Nanobody design against the Lcl C-terminal domain-containing protein

The target, a bacterial Lcl C-terminal domain-containing protein: MKTILLALLCTLGPLSNASAQTCQSDTIVASTPTERFTDHEDGTVTDTGTGLTWKVCSEGQSYNVSGGGCDSAAATYPWQGALQQAAAVNVASFAGQSDWRLPNQKELNSIIERQCIDPAINLEVFPSTPSDSFRTASPYAGSTDSAWLVYFYNGYGFPYGNSYYYFVRLVRGGQ

The starting nanobody, numbered sequentially rather than by an antibody scheme: DVQLQASGGGSVQAGGSLRLSCVASQNISSFFAMGWYRQVPGSQRERVALIFGDIIRYAGSVEGRFTISRDNAKNSIYLQMNNLKPEDSAVYYCRAMGSGDYWGQGTQVTVSS

In silico complex, binder last:
Amino acid sequence: MKTILLALLCTLGPLSNASAQTCQSDTIVASTPTERFTDHEDGTVTDTGTGLTWKVCSEGQSYNVSGGGCDSAAATYPWQGALQQAAAVNVASFAGQSDWRLPNQKELNSIIERQCIDPAINLEVFPSTPSDSFRTASPYAGSTDSAWLVYFYNGYGFPYGNSYYYFVRLVRGGQ
Amino acid sequence: DVQLQASGGGSVQAGGSLRLSCVASQNISSFFAMGWYRQVPGSQRERVALIFGDIIRYAGSVEGRFTISRDNAKNSIYLQMNNLKPEDSAVYYCRAMGSGDYWGQGTQVTVSS
């Protein structure tokens, strides 16, 4: 009888960048489980836990209606540029809405996925999210030229200068 | 204000090695993250290696060839780059994140075939 040797060749090539995210699902409960979000299939999701509606893609990316992903590289903005980008999105009536805005720090923290790093976000809900710092609308009390950022590698908040360039995710709704 | 000074770039043949150094003007234990990034003209800066606490991450294109390390006594991080390829040619920047987000001036790495 001939023995069939089944060699399982796992090519781990490009998975390292896409699967660089590390999640501790065995020991940490998901803080943003996918079922918490209603996907509108128009490039927006509503977080049923907060009542906030988020753009699926980071600014500079394009929502792929047929595939549901985010195409192109995300762009970065100085603080004033982030506010202007929200205004431009509202002029364009993205998803039929005109009340898009830069989130405050508390709102942006609400989509941190605590069981994951690199990035610390639910990639099923927010695909192609850069694993780096995102702008908030929250000013830093220690300097008039600084605002809070969220480092989406791990969700750490830190303040820095408004003239520097960071990623943006827009939000609407809430109270 | 924090200053980062990167050095150790240069020209090497493919298959060669270089070691980059980055010296901070303050105690590097105060940073929650440090790392190396690289940029070719016309492209976005890409993360090459990151230290966050005890966690080290590499870009897939350099894993197994590059090693990031730190020396708290010298307020320095290093990037040992082995088996260099022409596609590793770029300006390399060090970065430190703590009370702010600080970048060194770049050091050029050129790998010729």

All structures and binding outcomes described here were computed, and none was measured in an experiment.

Round 1. A33W+L50W put tryptophans into the binder's CDR1 and CDR2 loops, where Ala33 had grazed the target's Tyr151 and Leu50 had rested against its Tyr153. Predicted affinity was far lower than for the starting design, which remained the running best. No reliable binding pose emerged. The bulky rings may have crowded the tyrosines, though neither swap could be blamed individually.

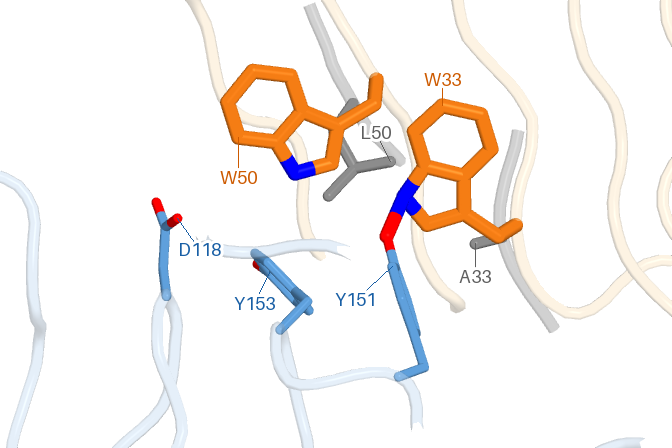
A33W+L50W near the target's Asp118, Tyr151 and Tyr153, with old side chains in gray, new ones in orange and target residues in blue. Throughout, dashed lines are the polar contacts of just the one model drawn; a bond that most other predictions lack is treated as absent in the text.

Round 2. R95Y+D101F changed two charged residues in CDR3. Arg95 had formed a salt bridge with the target's Asp132, while Asp101 had lain against Phe158, Tyr160 and Tyr166, hydrogen bonding to Tyr166 and making a backbone hydrogen bond with Tyr160. The pair gave a much lower predicted affinity and was dropped. The complex could not be modelled with confidence, plausibly because the rings could not replace the lost charge pairing and side-chain hydrogen bonding.

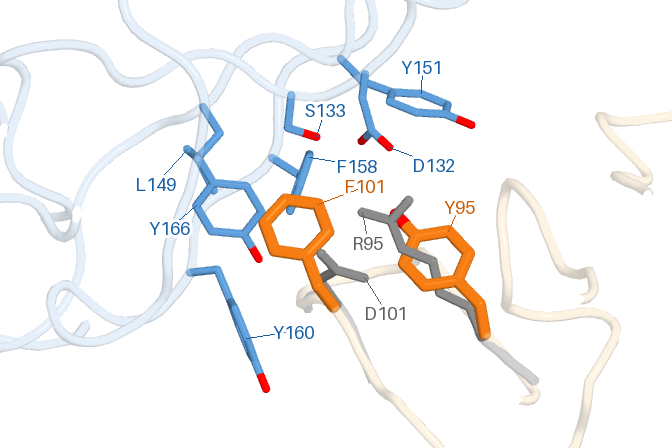
R95Y+D101F overlaid on the earlier pose, near the target's Asp132, Phe158, Tyr160 and Tyr166.

Round 3. F32L replaced the CDR1 phenylalanine that had nestled against the target's Tyr151, Tyr156 and Phe158. Predicted affinity fell sharply, so Phe32 stayed. The variant had no dependable pose. Leucine is hydrophobic too, but its branched side chain lacks the broad, flat face that probably suited this aromatic cluster.

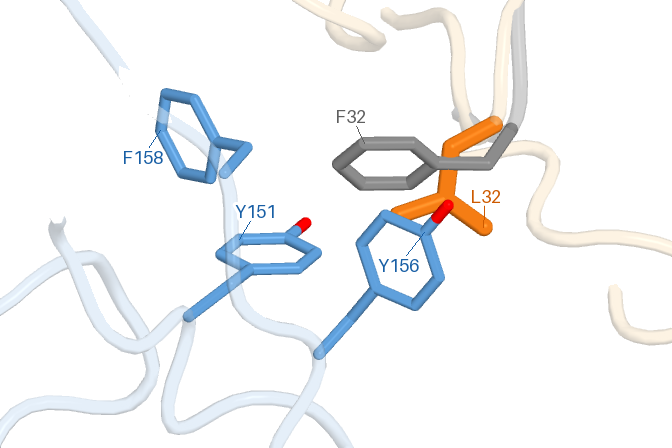
F32L overlaid on the earlier pose, beside the target's Tyr151, Tyr156 and Phe158.

Round 4. G100R added a long, positively charged side chain to CDR3, where Gly100 had only brushed the target's Phe158, Pro159 and Tyr160. The result was a lower predicted affinity, and the starting design held its place. The binding arrangement became uncertain. Arginine may have lacked room, or the loop may have needed a backbone shape that glycine adopts most easily.

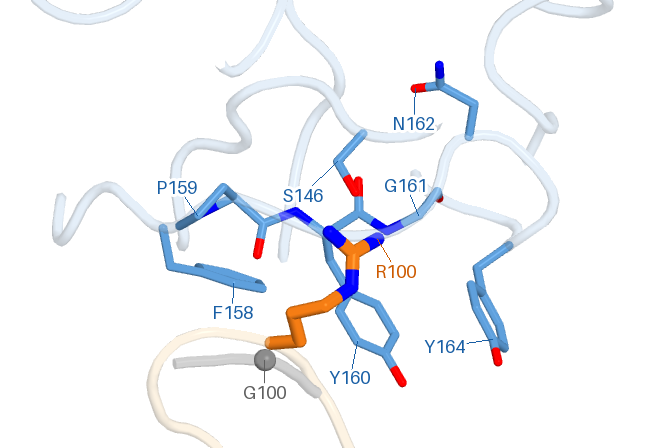
G100R overlaid on the earlier pose, near the target's Phe158, Pro159 and Tyr160.

Round 5. F32W enlarged the binder's ring facing the target's Tyr151, Tyr156 and Phe158. Predicted affinity was higher, and this variant became the running best. Trp32 kept the same partners, and the binder's Phe52 gained a contact with Tyr151. The wider ring probably covered the aromatic cluster more fully, although a small shift across the interface could also have contributed.

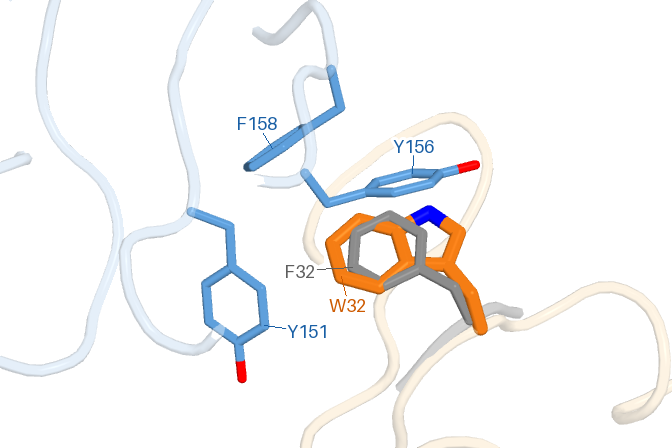
F32W beside the target's Tyr151, Tyr156 and Phe158.

Round 6. R57K exchanged one positive residue for another in CDR2. In the running best, Arg57 hydrogen bonded to the target's Thr22 and the backbone of Ala20, and formed a salt bridge with Asp118. Predicted affinity was much lower with lysine, and the swap was discarded. No convincing pose was found. Charge alone seemed insufficient: arginine's flat guanidinium group can reach several partners at once, which lysine's single amino group does less readily.

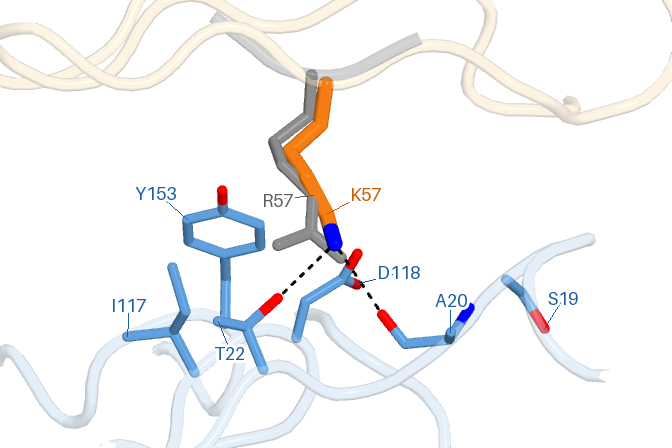
R57K near the target's Ala20, Thr22 and Asp118.

Round 7. L50D placed a short, acidic side chain where the binder's Leu50 had leaned on the target's Tyr153. This lowered predicted affinity greatly, leaving the running best unchanged. The model could not settle on a complex. Aspartate would have given up the hydrophobic contact, and burying its charge beside a ring was probably costly.

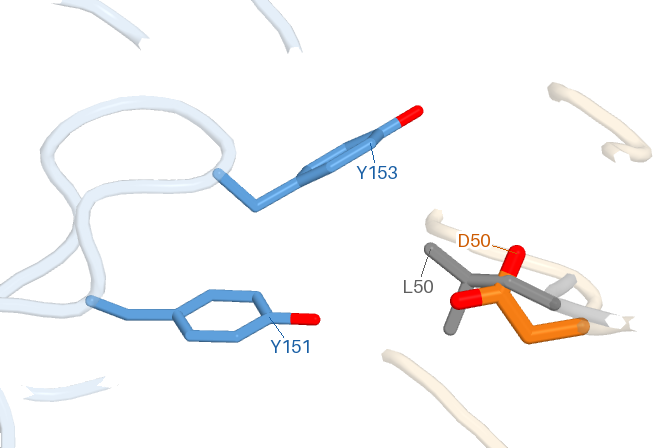
L50D overlaid on the earlier pose, near the target's Tyr151 and Tyr153.

Round 8. L50R tried a positive charge in place of the same leucine against the target's Tyr153. Predicted affinity again came out far lower, and Leu50 was retained. There was no trustworthy pose to inspect. With both charges faring badly, as had tryptophan within a pair, the position appeared to suit a nonpolar side chain of moderate size.

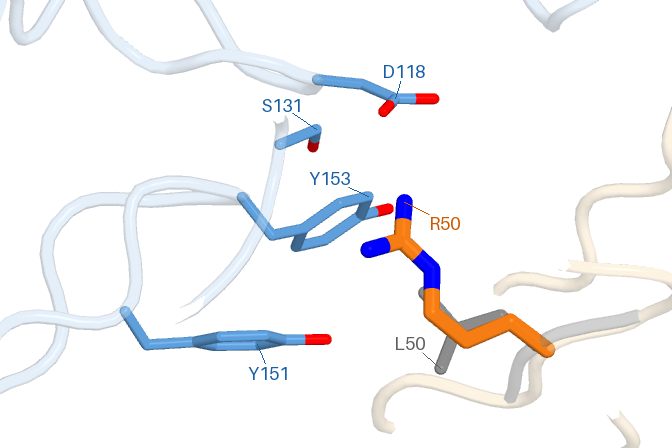
L50R overlaid on the earlier pose, near the target's Asp118, Tyr151 and Tyr153.

Round 9. R57V substituted a small hydrophobic residue for the arginine that linked the binder to the target's Ala20, Thr22 and Asp118. A steep drop in predicted affinity ruled it out. The pose was unresolved, but valine's side chain can form neither hydrogen bonds nor a salt bridge, so the loss of those links was the likely cause.

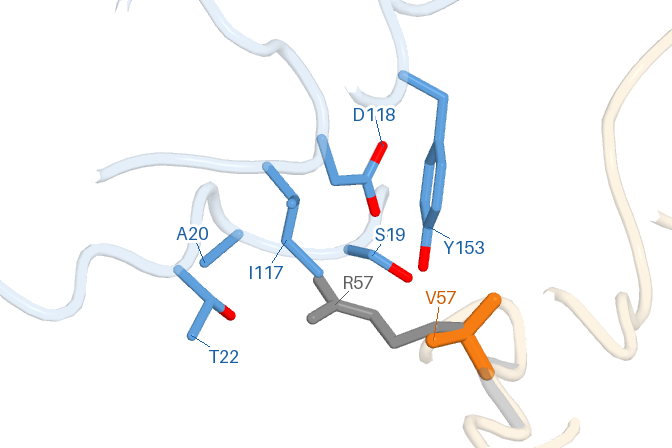
R57V overlaid on the earlier pose, near the target's Ala20, Thr22 and Asp118.

Round 10. G100N introduced a modest polar side chain at the binder's Gly100, which in the running best just skimmed the target's Tyr160. Predicted affinity was far lower, and glycine stayed. No clear binding mode remained. Since both arginine and the smaller, neutral asparagine were unfavorable, tight space or loop geometry seemed a better explanation than charge. The glycine's faint contact alone did not account for so large a loss.

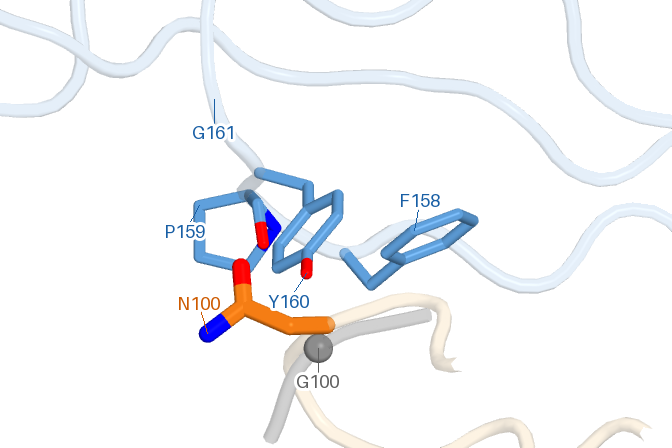
G100N overlaid on the earlier pose, near the target's Phe158, Pro159 and Tyr160.

Round 11. R95S shortened the CDR3 residue that had made the salt bridge to the target's Asp132. The variant had a much lower predicted affinity and was set aside. It could not be placed reliably on the target. Serine is neutral and probably too short to reach the aspartate. Unlike round 2, this swap isolated Arg95 and suggested that its salt bridge mattered in its own right.

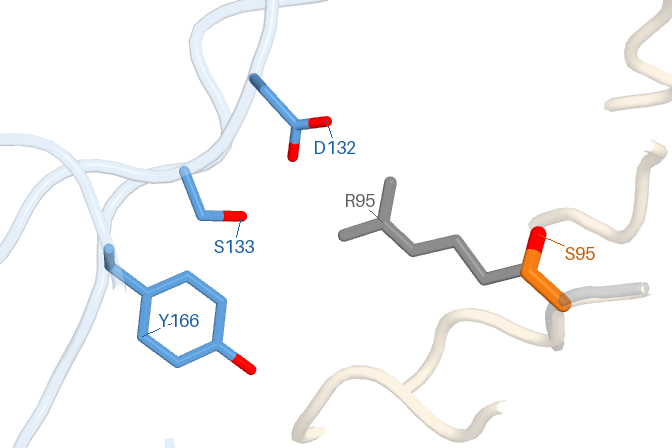
R95S overlaid on the earlier pose, near the target's Asp132, Ser133 and Tyr166.

Round 12. R57F put an aromatic ring in place of the binder arginine bonded to the target's Ala20, Thr22 and Asp118. Predicted affinity dropped a long way, so the running best stood. The modelled complex was unreliable. Phenylalanine offered a flat group, as arginine had, but presumably could not satisfy those polar partners.

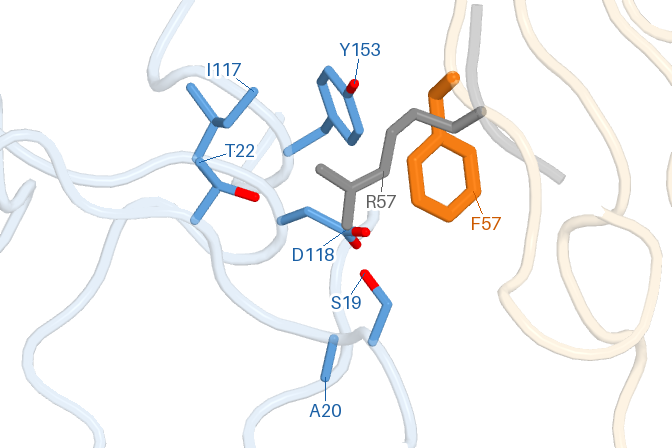
R57F near the target's Ala20, Thr22 and Asp118.

Round 13. A59S added a hydroxyl to a CDR2 alanine that had lightly touched the target's Asn17 and Ser19. Predicted affinity was essentially unchanged, and the swap was not carried forward. Ser59 made no consistent contact with the target. The position probably lay at the rim of the interface, where a small polar addition had little to gain or disturb.

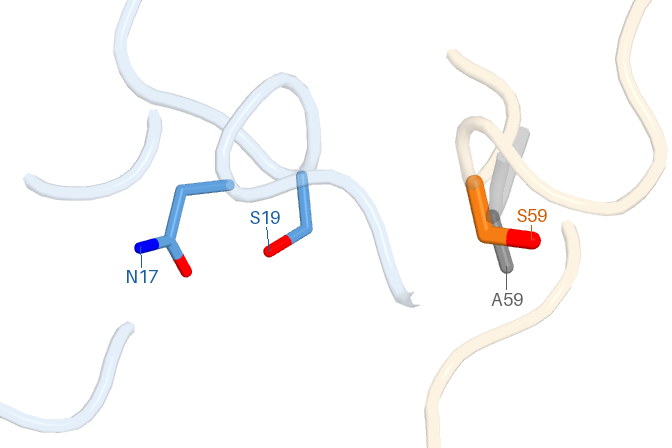
A59S near the target's Asn17 and Ser19.

Round 14. R57M gave the binder a long, flexible, uncharged side chain where arginine had engaged the target's Ala20, Thr22 and Asp118. Far lower predicted affinity followed, and Arg57 was kept. Once more, no credible pose appeared. Length, flatness and positive charge had each proved insufficient, suggesting that the site needed them combined with arginine's hydrogen bond donors.

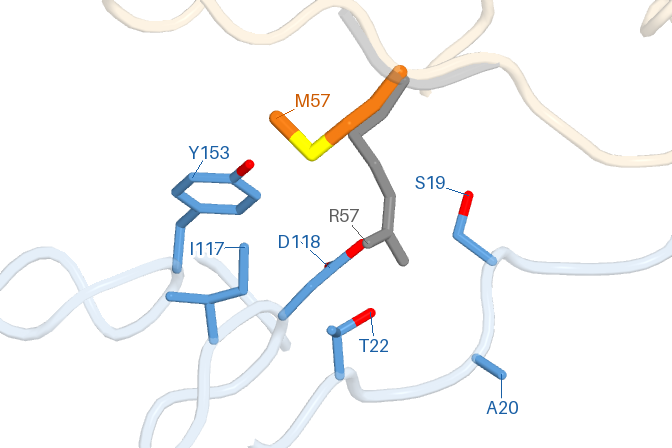
R57M overlaid on the earlier pose, near the target's Ala20, Thr22 and Asp118.

Round 15. W32T+I55V shrank two binder residues. Trp32 had sat against the target's Tyr151, Tyr156 and Phe158, while Ile55 in CDR2 had only grazed Tyr153. Predicted affinity was lower, and neither swap was adopted. Thr32 touched Tyr156 alone, and Val55 still brushed Tyr153. Lost aromatic packing was the likelier cause, although the swaps were not tested separately. The contacts did not explain why this pair kept a pose when F32L had not.

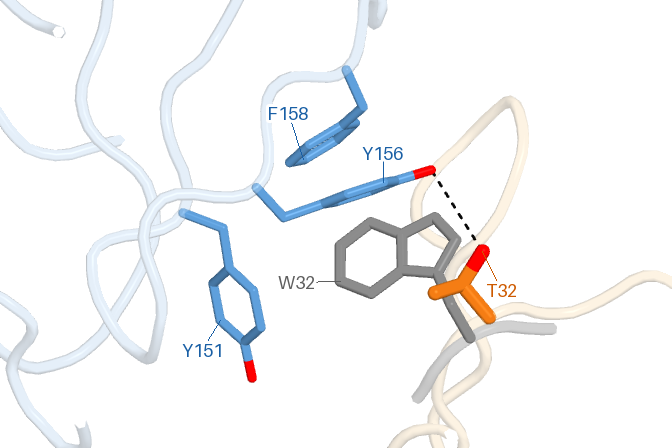
The W32T swap beside the target's Tyr151, Tyr156 and Phe158.

Round 16. W32F+M34I made two changes in CDR1, where Trp32 had contacted the target's Tyr151, Tyr156 and Phe158, and Met34 had made no lasting contact. Predicted affinity rose, making this the new running best. Phe32 met the same aromatic residues, and Ile34 stayed clear of the target. Because the variant differed from the starting design only by M34I, that swap accounted for the gain over the start, though the contacts did not show why. This position usually points into a nanobody's core, so isoleucine may have adjusted or steadied the loop.

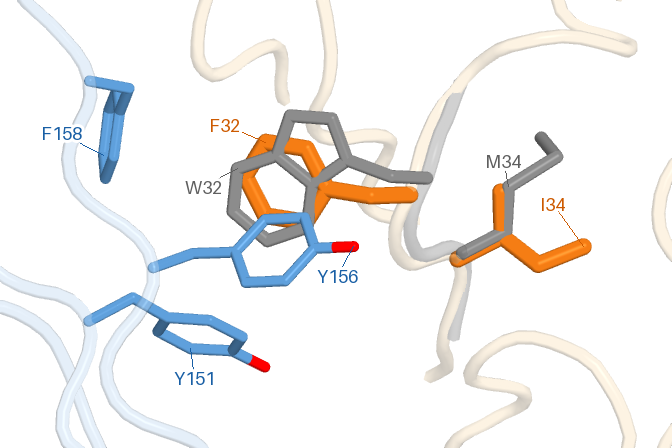
W32F+M34I, with the target's Tyr151, Tyr156 and Phe158.

Round 17. F52V reduced a CDR2 ring that had pressed against the target's Tyr153 and Asn154. Predicted affinity was far higher, and the swap was kept. Val52 retained the Tyr153 contact and lost the one with Asn154. A shorter contact list did not by itself explain the gain, but the compact side chain may have relieved crowding and let the neighboring binder residues seat more comfortably.

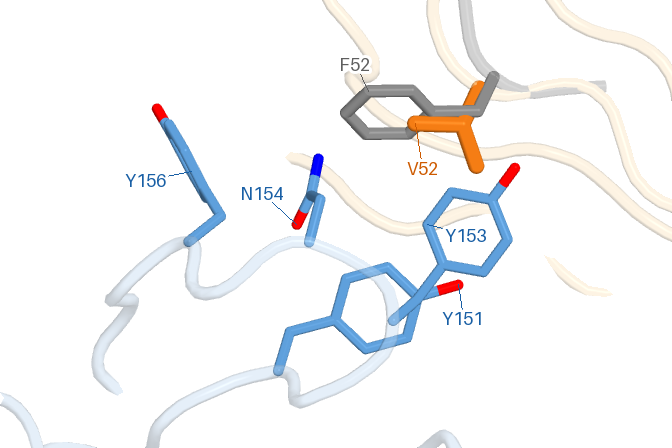
F52V near the target's Tyr151, Tyr153, Asn154 and Tyr156.

The best design overall came from round 17 and differed from the start by M34I+F52V. Its predicted affinity was far higher than the starting design's, and its interface was modelled with confidence.

The final nanobody: DVQLQASGGGSVQAGGSLRLSCVASQNISSFFAIGWYRQVPGSQRERVALIVGDIIRYAGSVEGRFTISRDNAKNSIYLQMNNLKPEDSAVYYCRAMGSGDYWGQGTQVTVSS

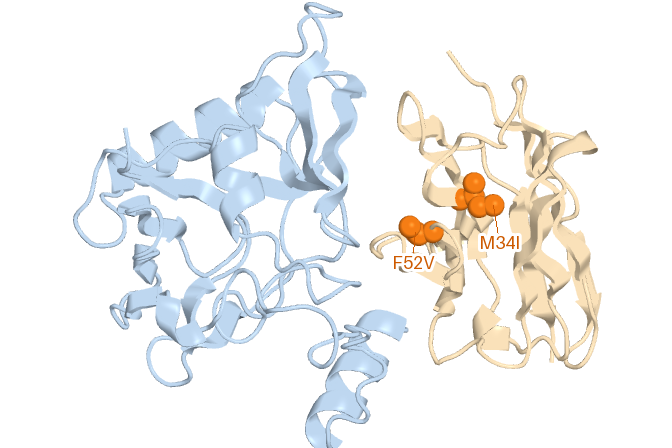
The whole final complex, with the target in pale blue, the binder in pale orange and the side chains that differ from the start as orange spheres.

For this target, the predictions favored nonpolar packing against its aromatic residues, supported by well-placed arginines. Binder position 32 suited an aromatic ring, phenylalanine or tryptophan, against the target's Tyr151, Tyr156 and Phe158, with the binder's Ala33 and Met97 also covering parts of that patch. Around the target's Tyr153, modest hydrophobic residues did best: leucine at binder position 50 and valine at 52. Isoleucine was favored at position 34, away from the contact surface.

The favored polar anchors were the binder's Arg57, reaching the target's Thr22 and Asp118, and Arg95, paired with Asp132. The final model also had framework Arg47 bridging to the target's Asp118, Ile55 against Ile117, Asp101 bonded to Tyr160 and Tyr166, and Tyr102 against Tyr160, although none of these binder residues was changed on its own. The predictions argued against replacing Arg57, even with lysine, or Arg95, and against a charge at position 50, a nonaromatic residue at 32, a side chain at Gly100, or paired bulky rings at 33 and 50.